The target is human Stonin-2 (STON2).

Target sequence: EEEITVDVRDEFSGIVSKGDNQILQHHVLTRIHILSFLSGLAECRLGLNDILVKGNEIVLRQDIMPTTTTKWIKLHECRFHGCVDEDVFHNSRVILFNPLDACRFELMRFRTVFAEKTLPFTLRTATSVNGAEVEVQSWLRMSTGFSANRDPLTQVPCENVMIRYPVPSEWVKNFRRESVLGEKSLKAKVNRGASFGSTSVSGSEPVMRVTLGTAKYEHAFNSIVWRINRLPDKNSASGHPHCFFCHLELGSDREVPSRFANHVNVEFSMPTTSASKASVRSISVEDKTDVRKWVNYSAHYSYQVALGSIW

Starting minibinder sequence: KTKTVELKVEGMDGPSKEAFRDAMKILEALSKLPGVESVRVWIEDGTVYVIYDPSKTSPEEIIKAIEEAGFKAELVSVEEK

Computed backbone of the complex, before any changes:
């Protein structure tokens, strides 16, 4: 049984503005991996939506992959596995290769650009420092400007959302380490009272409340981390933001750390879609007509929301 | 105001290295012809679709370019946009 699988993974990184999360700068790195089970010497050709190929294709009808986008993208800084004939790529933009059998490997990588104007959600963040009191609030809204959010039947979730609020190391000893569930944290007001400003020696444990997911201090990141398994949530009301709140009160009004975080880190994955709209248009295997062909897309996002310096 | 010509090129009947090489030669020849906007070569049966500007070229000139590249082509149909 002969088969080839092409995995296309986009890695978005960047910096966005504080309020409306306008993209200030970004990079997309696309990696393409191959796993094949092909008999004999199997010379393969991969066709991408490379703008330099637009309109001039050499295909078998059976090699055409389902259309995923009408966009054509620019490939920058292409780097290839040794099995790729780079002279052919330079001359014709054809990705010609002989894959290793039954061995998953990275065929190529390239840089490109984010294909949307907005990210899948916005994260507004407000911070305030008043003496020894620090408050952080965030409001997360799904963006209707992002293409995957426009149709519930074709909606692609953001998975394993992690929002990290860096915290000066001086405050770490005062933080509560427990997870706080979203709905439960709002309903568990007796715990809020006990945790909030109640310590007498080294300051207050922070109060952390979320309307979705969990929030706790994670030592590995030196951050308060708001984790959300999936967005949009299956029970989310349309239009309502998901909220994060943190209040920290130090035991002394005179010691605010000299540093405070100037950004929030956001990280998540999206299955079945690409950030750049990189798309496999065709997969050909020389001298074979009965090869099962699979293409998988995924995207990972990791970016900063710039808050500016408060010092 | 473009037209599409469908041609049949002999000698292509599957995904062989020679068929891909021949298709590349045809594409290169047609891309040099003024008025040709796009070329798609279906190597399974030698079907070639060419979108062209009829004020600059014609199916006869397209066939001639293919023949000068070393291949035999026959006109199948012409469609208006």
């Amino acid at each position: 049984e002969e088969e080839i699988t092409v995995d296309v993974r986009d890695e978005f990184s960047g910096i966005v503005s504080k309020g409306d999360n306008q993209i200030l700068q970004h990079h997309v790195l696309t990696r393409i991996h191959i796993l094949s089970f092909l008999s004999g010497l199997a010379e393969c050709r991969l066709g991408l939506n490379d703008i330099l190929v637009k309109g001039n294709e050499i295909v078998l009808r059976q090699d055409i992959m389902p259309t995923t986008t009408t966009k054509w993208i620019k490939l920058h800084e292409c780097r290839f596995h040794g099995c790729v004939d780079e002279d052919v790529f330079h001359n014709s933009r054809v990705i010609l290769f002989n894959p290793l059998d039954a061995c998953r490997f990275e065929l190529m990588r390239f840089r490109t650009v984010f294909a949307e104007k907005t990210l899948p959600f916005t994260l507004r963040t407000a911070t305030s420092v008043n003496g020894a009191e620090v408050e952080v609030q965030s409001w997360l809204r799904m963006s209707t400007g992002f293409s995957a959010n426009r149709d519930p039947l074709t909606q692609v979730p953001c998975e394993n959302v992690m929002i990290r609020y860096p915290v000066p190391s001086e405050w770490v000893k005062n933080f509560r380490r427990e997870s706080v569930l979203g709905e439960k944290s709002l309903k568990a007001k007796v715990n809020r009272g006990a945790s909030f400003g109640s310590t007498s020696v080294s300051g207050s444990e922070p109060v952390m409340r979320v309307t979705l997911g969990t929030a706790k201090y994670e030592h590995a990141f030196n951050s308060i981390v708001w984790r959300i398994n999936r967005l949009p949530d299956k029970n989310s009301a349309s239009g309502h933001p998901h909220c994060f709140f943190c209040h920290l009160e130090l035991g002394s009004d005179r010691e605010v750390p000299s540093r405070f975080a100037n950004h929030v880190n956001v990280e998540f994955s999206m299955p079945t879609t690409s950030a750049s709209k990189a798309s496999v248009r065709s997969i050909s295997v020389e001298d074979k007509t009965d090869v099962r062909k699979w293409v998988n897309y995924s995207a990972h996002y990791s970016y900063q929301v710039a808050l500016g310096s408060i010092w | 105001k473009t037209k599409t010509v469908e041609l049949k090129v002999e000698g292509m009947d599957g995904p062989s290295k020679e068929a891909f090489r021949d298709a590349m030669k045809i594409l290169e020849a047609l891309s040099k012809l003024p008025g040709v906007e796009s070329v798609r070569v279906w190597i399974e049966d030698g079907t070639v679709y060419v979108i062209y500007d009829p004020s600059k070229t014609s199916p006869e000139e397209i066939i001639k370019a293919i023949e000068e590249a070393g291949f035999k082509a026959e006109l199948v149909s012409v469609e208006e946009k």

All structures and changes in binding described here come from computation, not experiment.

Problem 1. With the starting binder as the reference, what do p.Ser38Tyr and p.Trp42Phe, both in its second strand, do to binding?

Solution. The candidate is predicted to be probably a weaker binder, so the reference stays. One substitution adds an aromatic ring and the other shrinks one, but neither design can be placed reliably on the target, so contacts offer no explanation.

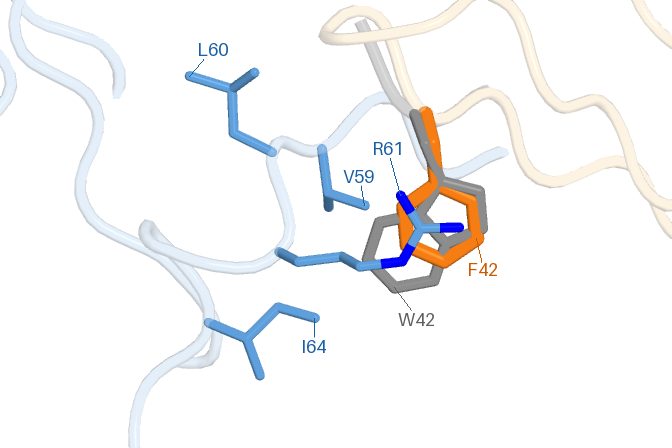
Binder substitution p.Trp42Phe, with the old side chain gray, the new one orange, and target Val59, Leu60, Arg61 and Ile64 blue. In every panel, a dashed line is a polar contact in that particular model; the description keeps to bonds found in a majority of the models.

Problem 2. How does the binder fare with p.Ile43Val and p.Glu44Trp, in the loop after that strand?

Solution. The pair is computed to be unfavorable and is dropped. It trims a hydrophobic side chain and trades an acid for a bulky ring. With the binding mode still uncertain, the cause remains open.

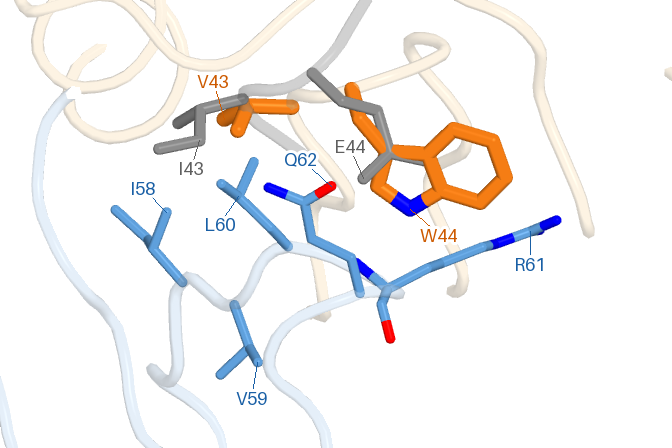
Binder substitutions p.Ile43Val and p.Glu44Trp, with target Ile58 through Gln62.

Problem 3. What follows from combining p.Glu28Tyr and p.Lys32Glu, in the first helix, with p.Trp42Phe?

Solution. This combination is predicted to improve binding and becomes the reference. The binder now takes up a credible position, with its Phe42 against target Val59 and Arg61, whose hydrocarbon portions can suit a phenyl ring. Binder Tyr28 only grazes target Asn91, and binder Glu32 has no lasting partner. Phe42 is the most engaged of the three, but it also appeared in the first candidate, so it cannot take the credit alone.

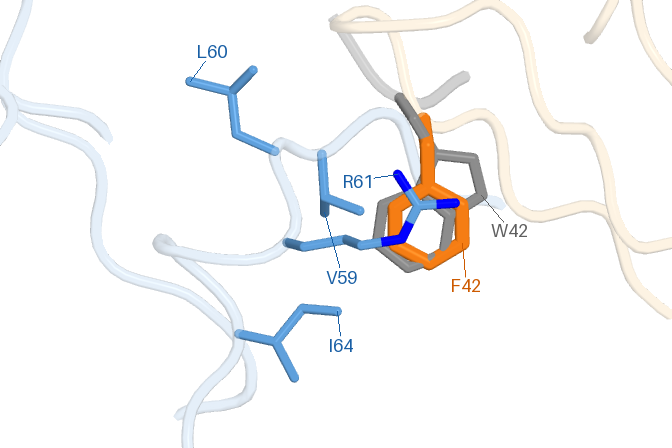
Binder substitution p.Trp42Phe, with target Val59, Leu60, Arg61 and Ile64.

Problem 4. Suppose p.Met24Ile and p.Ile43Phe are added, while p.Tyr28Glu and p.Glu32Lys restore two original helix residues. What is the effect?

Solution. The candidate is expected to be a stronger binder, and all four substitutions carry forward. Binder Phe43 keeps isoleucine's backbone hydrogen bond to target Val59 and its contact with Leu60, and also rests on Ile58 and Val59. In the helix, binder Ile24 meets target Ile58, as methionine did, and reaches Ser92. Neither restored residue steadily touches the target. Broader hydrophobic packing may explain the gain, though no substitution is isolated.

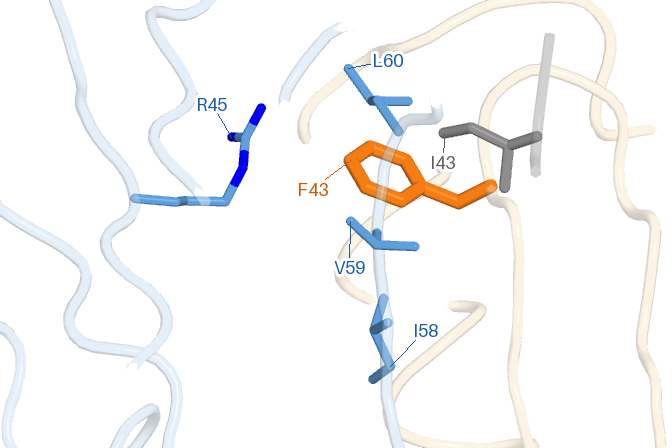
Binder substitution p.Ile43Phe, with target Arg45, Ile58, Val59 and Leu60.

Problem 5. What happens with p.Lys17Arg in the first helix and p.Phe43Ile in the loop?

Solution. They are predicted to impair binding severely, and the reference stands. There, binder Lys17 forms a salt bridge with target Glu43 and leans on Glu286, while binder Phe43 covers target Ile58 through Leu60. The candidate has no dependable placement at all, so the loss cannot be traced to either substitution.

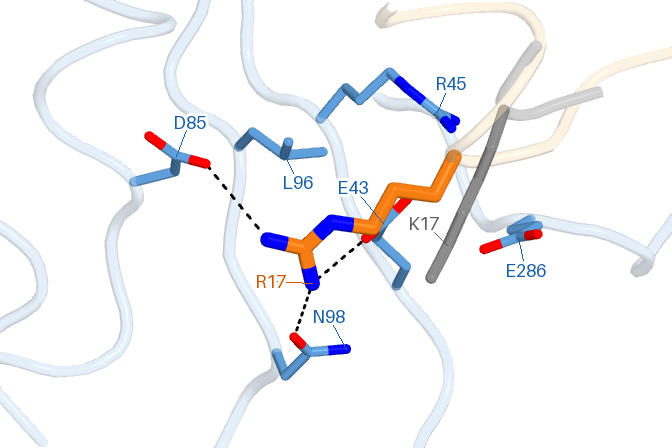
Binder substitution p.Lys17Arg, with target residues including Glu43, Arg45 and Glu286.

Problem 6. How does p.Phe20Trp alone, in the first helix, compare with the reference?

Solution. A weaker binder is expected, so phenylalanine stays. Binder Phe20 nestles among target Arg45, Ile58, Val88 and Val94, whereas tryptophan merely brushes Ile58. Binder Pro15, Lys17 and Ile24 also lose their packing against target Leu60, Glu286 and Ile58, respectively. In this sequence, the larger ring may unseat the helix.

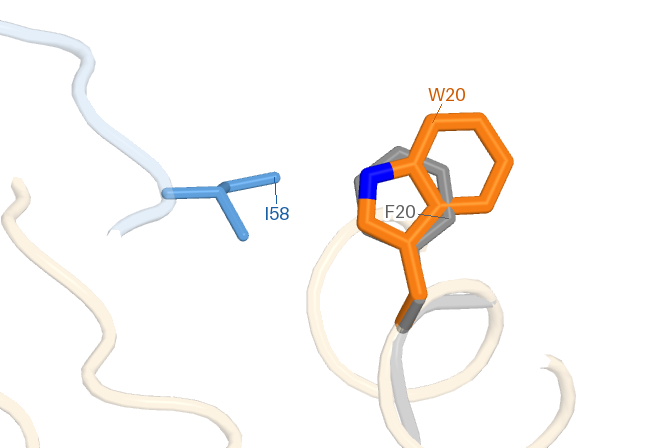
Binder substitution p.Phe20Trp, with target Ile58 and the old binder laid onto the new pose.

Problem 7. What comes of p.Pro15Leu in a loop, together with p.Glu37Lys and p.Val41Ile in the second strand?

Solution. Predicted binding is about the same, and the reference is retained. Binder Ile41 repeats valine's backbone hydrogen bonds to target Glu57 and Val59 and its packing against Ile58. Binder Leu15 trades proline's contact with target Leu60 for glancing touches there and nearby, and binder Lys37 just reaches target Asn56. A salt bridge appears between binder Arg21 and target Asp85, with no evident net benefit. The preserved strand pairing may be why little changes.

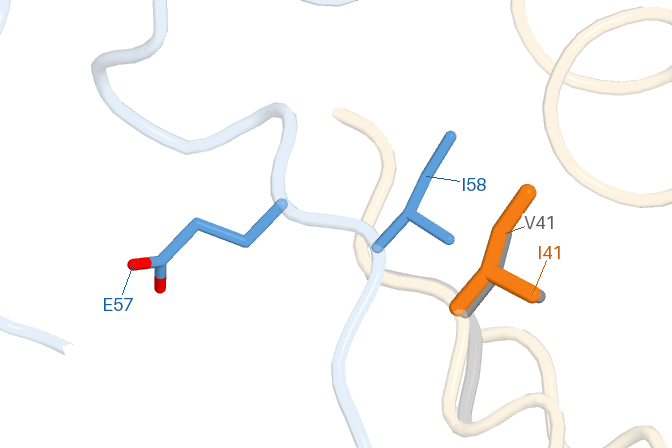
Binder substitution p.Val41Ile, with target Glu57 and Ile58.

Problem 8. How does p.Leu27Met alone, in the first helix, affect binding?

Solution. It is computed to be favorable and enters the reference. Binder Leu27 lies against target Asn56 and Ile58, and methionine keeps both while adding Glu57. Its longer, unbranched side chain plausibly follows the target strand more closely. Here the gain belongs to a single substitution.

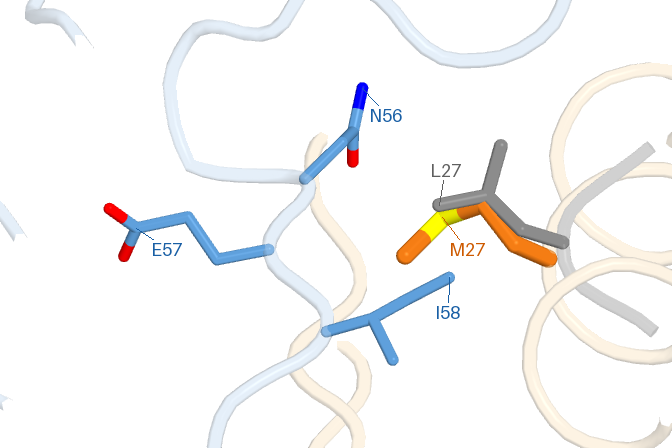
Binder substitution p.Leu27Met, with target Asn56, Glu57 and Ile58.

Problem 9. Consider p.Phe20Tyr, p.Ile24Arg and p.Lys25Glu in the helix, p.Glu37Lys in the strand and p.Phe43Ile in the loop. What is their joint effect?

Solution. Together they are predicted to improve binding, giving a new reference. Binder Tyr20 preserves the ring's packing against target Arg45 and Ile58 and gains a hydrogen bond to Ser284, as its added hydroxyl allows. Binder Glu44 also settles against target Arg61.

Other contacts thin out. Binder Arg24 only skims target Ile58, where isoleucine packed, and binder Lys37 loses glutamate's faint contacts. Binder Ile43 gives up packing against target Ile58 and Val59 but holds the backbone bond and Leu60. Binder position 25 has no stable contact either way. The tyrosine is an attractive explanation, but five simultaneous substitutions leave it unproven.

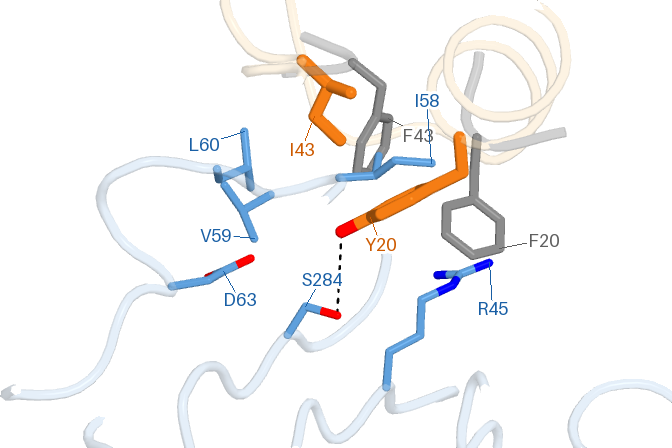
Binder substitutions p.Phe43Ile and p.Phe20Tyr, with target residues including Arg45, Ile58, Leu60 and Ser284.

Problem 10. What does p.Tyr20Trp do on its own?

Solution. It is computed to be probably unfavorable and is not kept. Binder Trp20 still lies against target Arg45 and Ile58, but touches Ser284 without hydrogen bonding to it. That loss may outweigh a new backbone hydrogen bond between binder Lys17 and target Glu286, and new packing of binder Val41 against target Ile58.

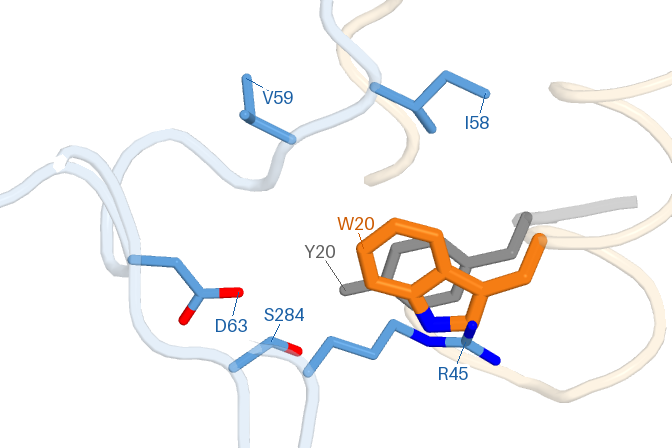
Binder substitution p.Tyr20Trp, with target residues including Arg45, Ile58 and Ser284.

Problem 11. What if p.Tyr20Trp comes with p.Ser31Gln, farther along the helix?

Solution. Binding is expected to be essentially unchanged, so the reference remains. Tryptophan again forfeits the bond to target Ser284, while binder Gln31 lightly touches target Asn56, where serine had no steady partner. Other gains may compensate: binder Lys17 forms salt bridges with target Glu43 and Glu286, and binder Thr47 hydrogen bonds to target Arg61.

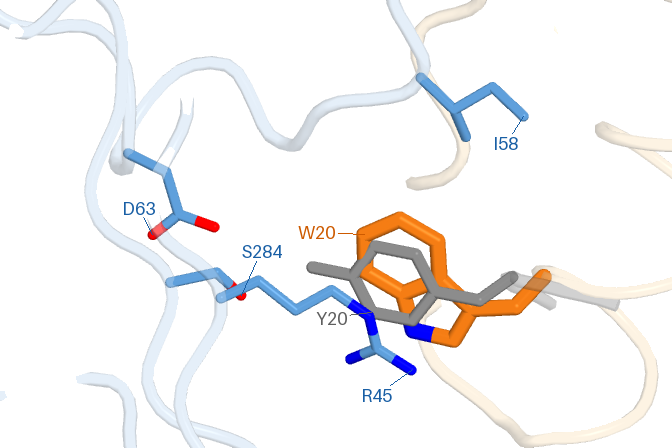
Binder substitution p.Tyr20Trp, with target Arg45, Ile58, Asp63 and Ser284.

Problem 12. How do p.Ser16Thr in a loop, p.Lys17Arg in the helix and p.Thr47Glu in the third strand fare together?

Solution. The set is computed to be roughly neutral and is not adopted. Where binder Lys17 simply rested on target Glu286, arginine adds a backbone hydrogen bond to it and salt bridges to both Glu43 and Glu286. Binder Glu47 turns a faint contact with target Arg61 into a salt bridge. Binder Thr16 now grazes target Glu286 and Asp287, and binder Pro15 gains contacts with target Asp287 and Thr289. The cost of stripping water from charges, and repulsion between binder Arg17 and nearby target Arg45, may cancel these gains.

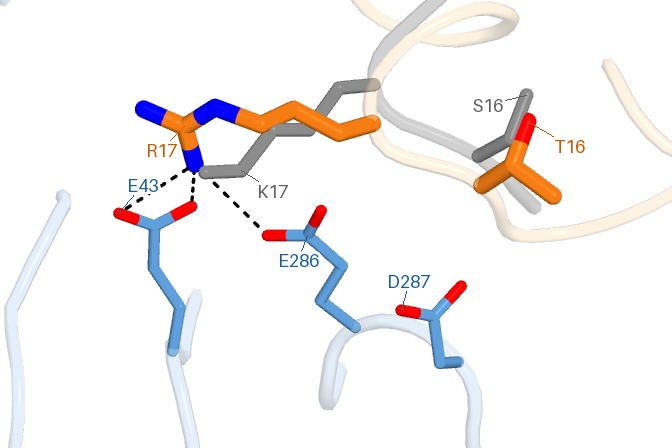
Binder substitutions p.Lys17Arg and p.Ser16Thr, with target Glu43, Glu286 and Asp287.

Problem 13. What results from pairing p.Lys17Arg with p.Tyr20Trp?

Solution. Little change in binding is predicted, and the reference holds. Binder Arg17 exchanges packing against target Glu286 for a salt bridge with Glu43, and binder Val41 gains contact with target Ile58. Binder Trp20 keeps the ring packing but lacks the bond to target Ser284, so gains and losses may balance.

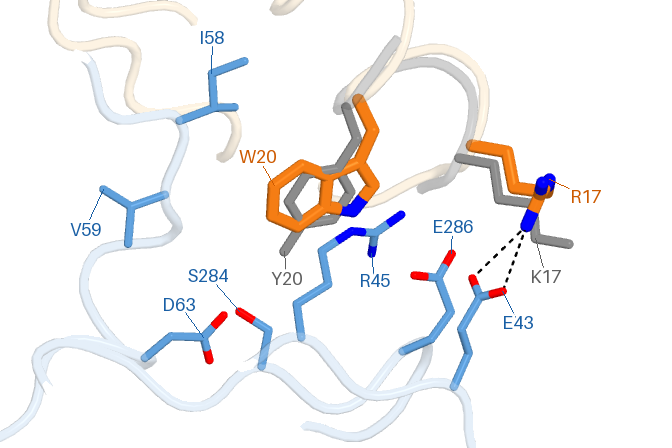
Binder substitutions p.Tyr20Trp and p.Lys17Arg, with target residues including Glu43, Arg45, Ser284 and Glu286.

Problem 14. How does a candidate carrying p.Ser16Thr and p.Tyr20Trp compare?

Solution. It is expected to bind about as well as the reference, which is kept. Neither serine nor threonine at binder position 16 steadily meets the target. Binder Trp20 lies against target Arg45 and Ile58 without the Ser284 bond. The contacts do not explain why this pair seems to fare better than tryptophan alone.

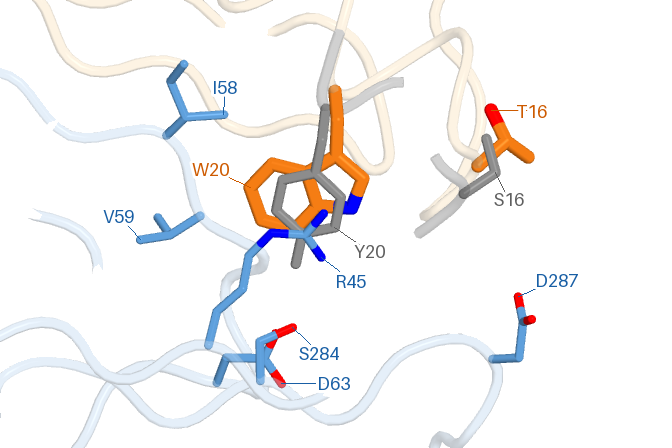
Binder substitutions p.Tyr20Trp and p.Ser16Thr, with target residues including Arg45, Ile58, Ser284 and Asp287.

The best design overall is the candidate from Problem 9. It is predicted to bind far better than the start, with moderate confidence in the modelled interface. Its net substitutions are p.Phe20Tyr, p.Met24Arg, p.Lys25Glu, p.Leu27Met, p.Glu37Lys and p.Trp42Phe.

Final sequence: KTKTVELKVEGMDGPSKEAYRDAREIMEALSKLPGVKSVRVFIEDGTVYVIYDPSKTSPEEIIKAIEEAGFKAELVSVEEK

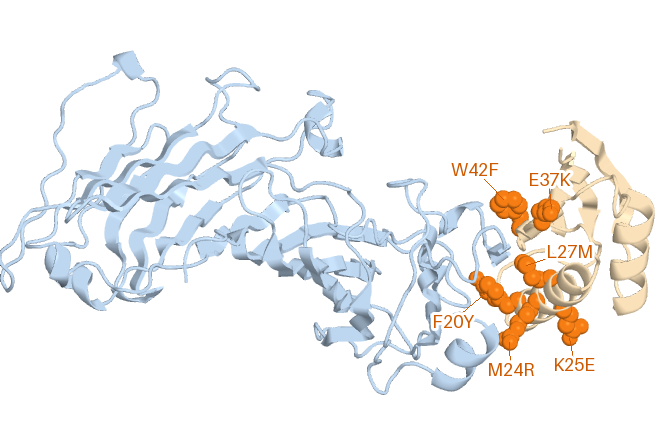
The whole final complex, with the target pale blue, the binder pale orange and side chains that differ from the start as orange spheres.

For Stonin-2, the predictions favor strand pairing, with the backbone of binder Val39, Val41 and Ile43 hydrogen bonded to target Asn56, Glu57 and Val59. Hydrophobic side chains surround this pairing: binder Ala23 and a flexible Met27 cover target Ile58, binder Pro15 and Ile43 meet target Leu60, and binder Phe42 lies on target Val59, Arg61 and Ile64. Binder position 43 can be phenylalanine or isoleucine, depending on the rest of the sequence. Position 20 suits an aromatic ring of moderate size, with tyrosine also reaching target Ser284. Complementary charges complete the modelled interface, with binder Arg40 facing target Glu57 and binder Glu44 and Asp45 facing target Arg61.

The predictions argue against tryptophan at binder position 20, which ranges from neutral to unfavorable. They also caution against counting on extra salt bridges from binder positions 17 and 47, which bring no clear computed gain.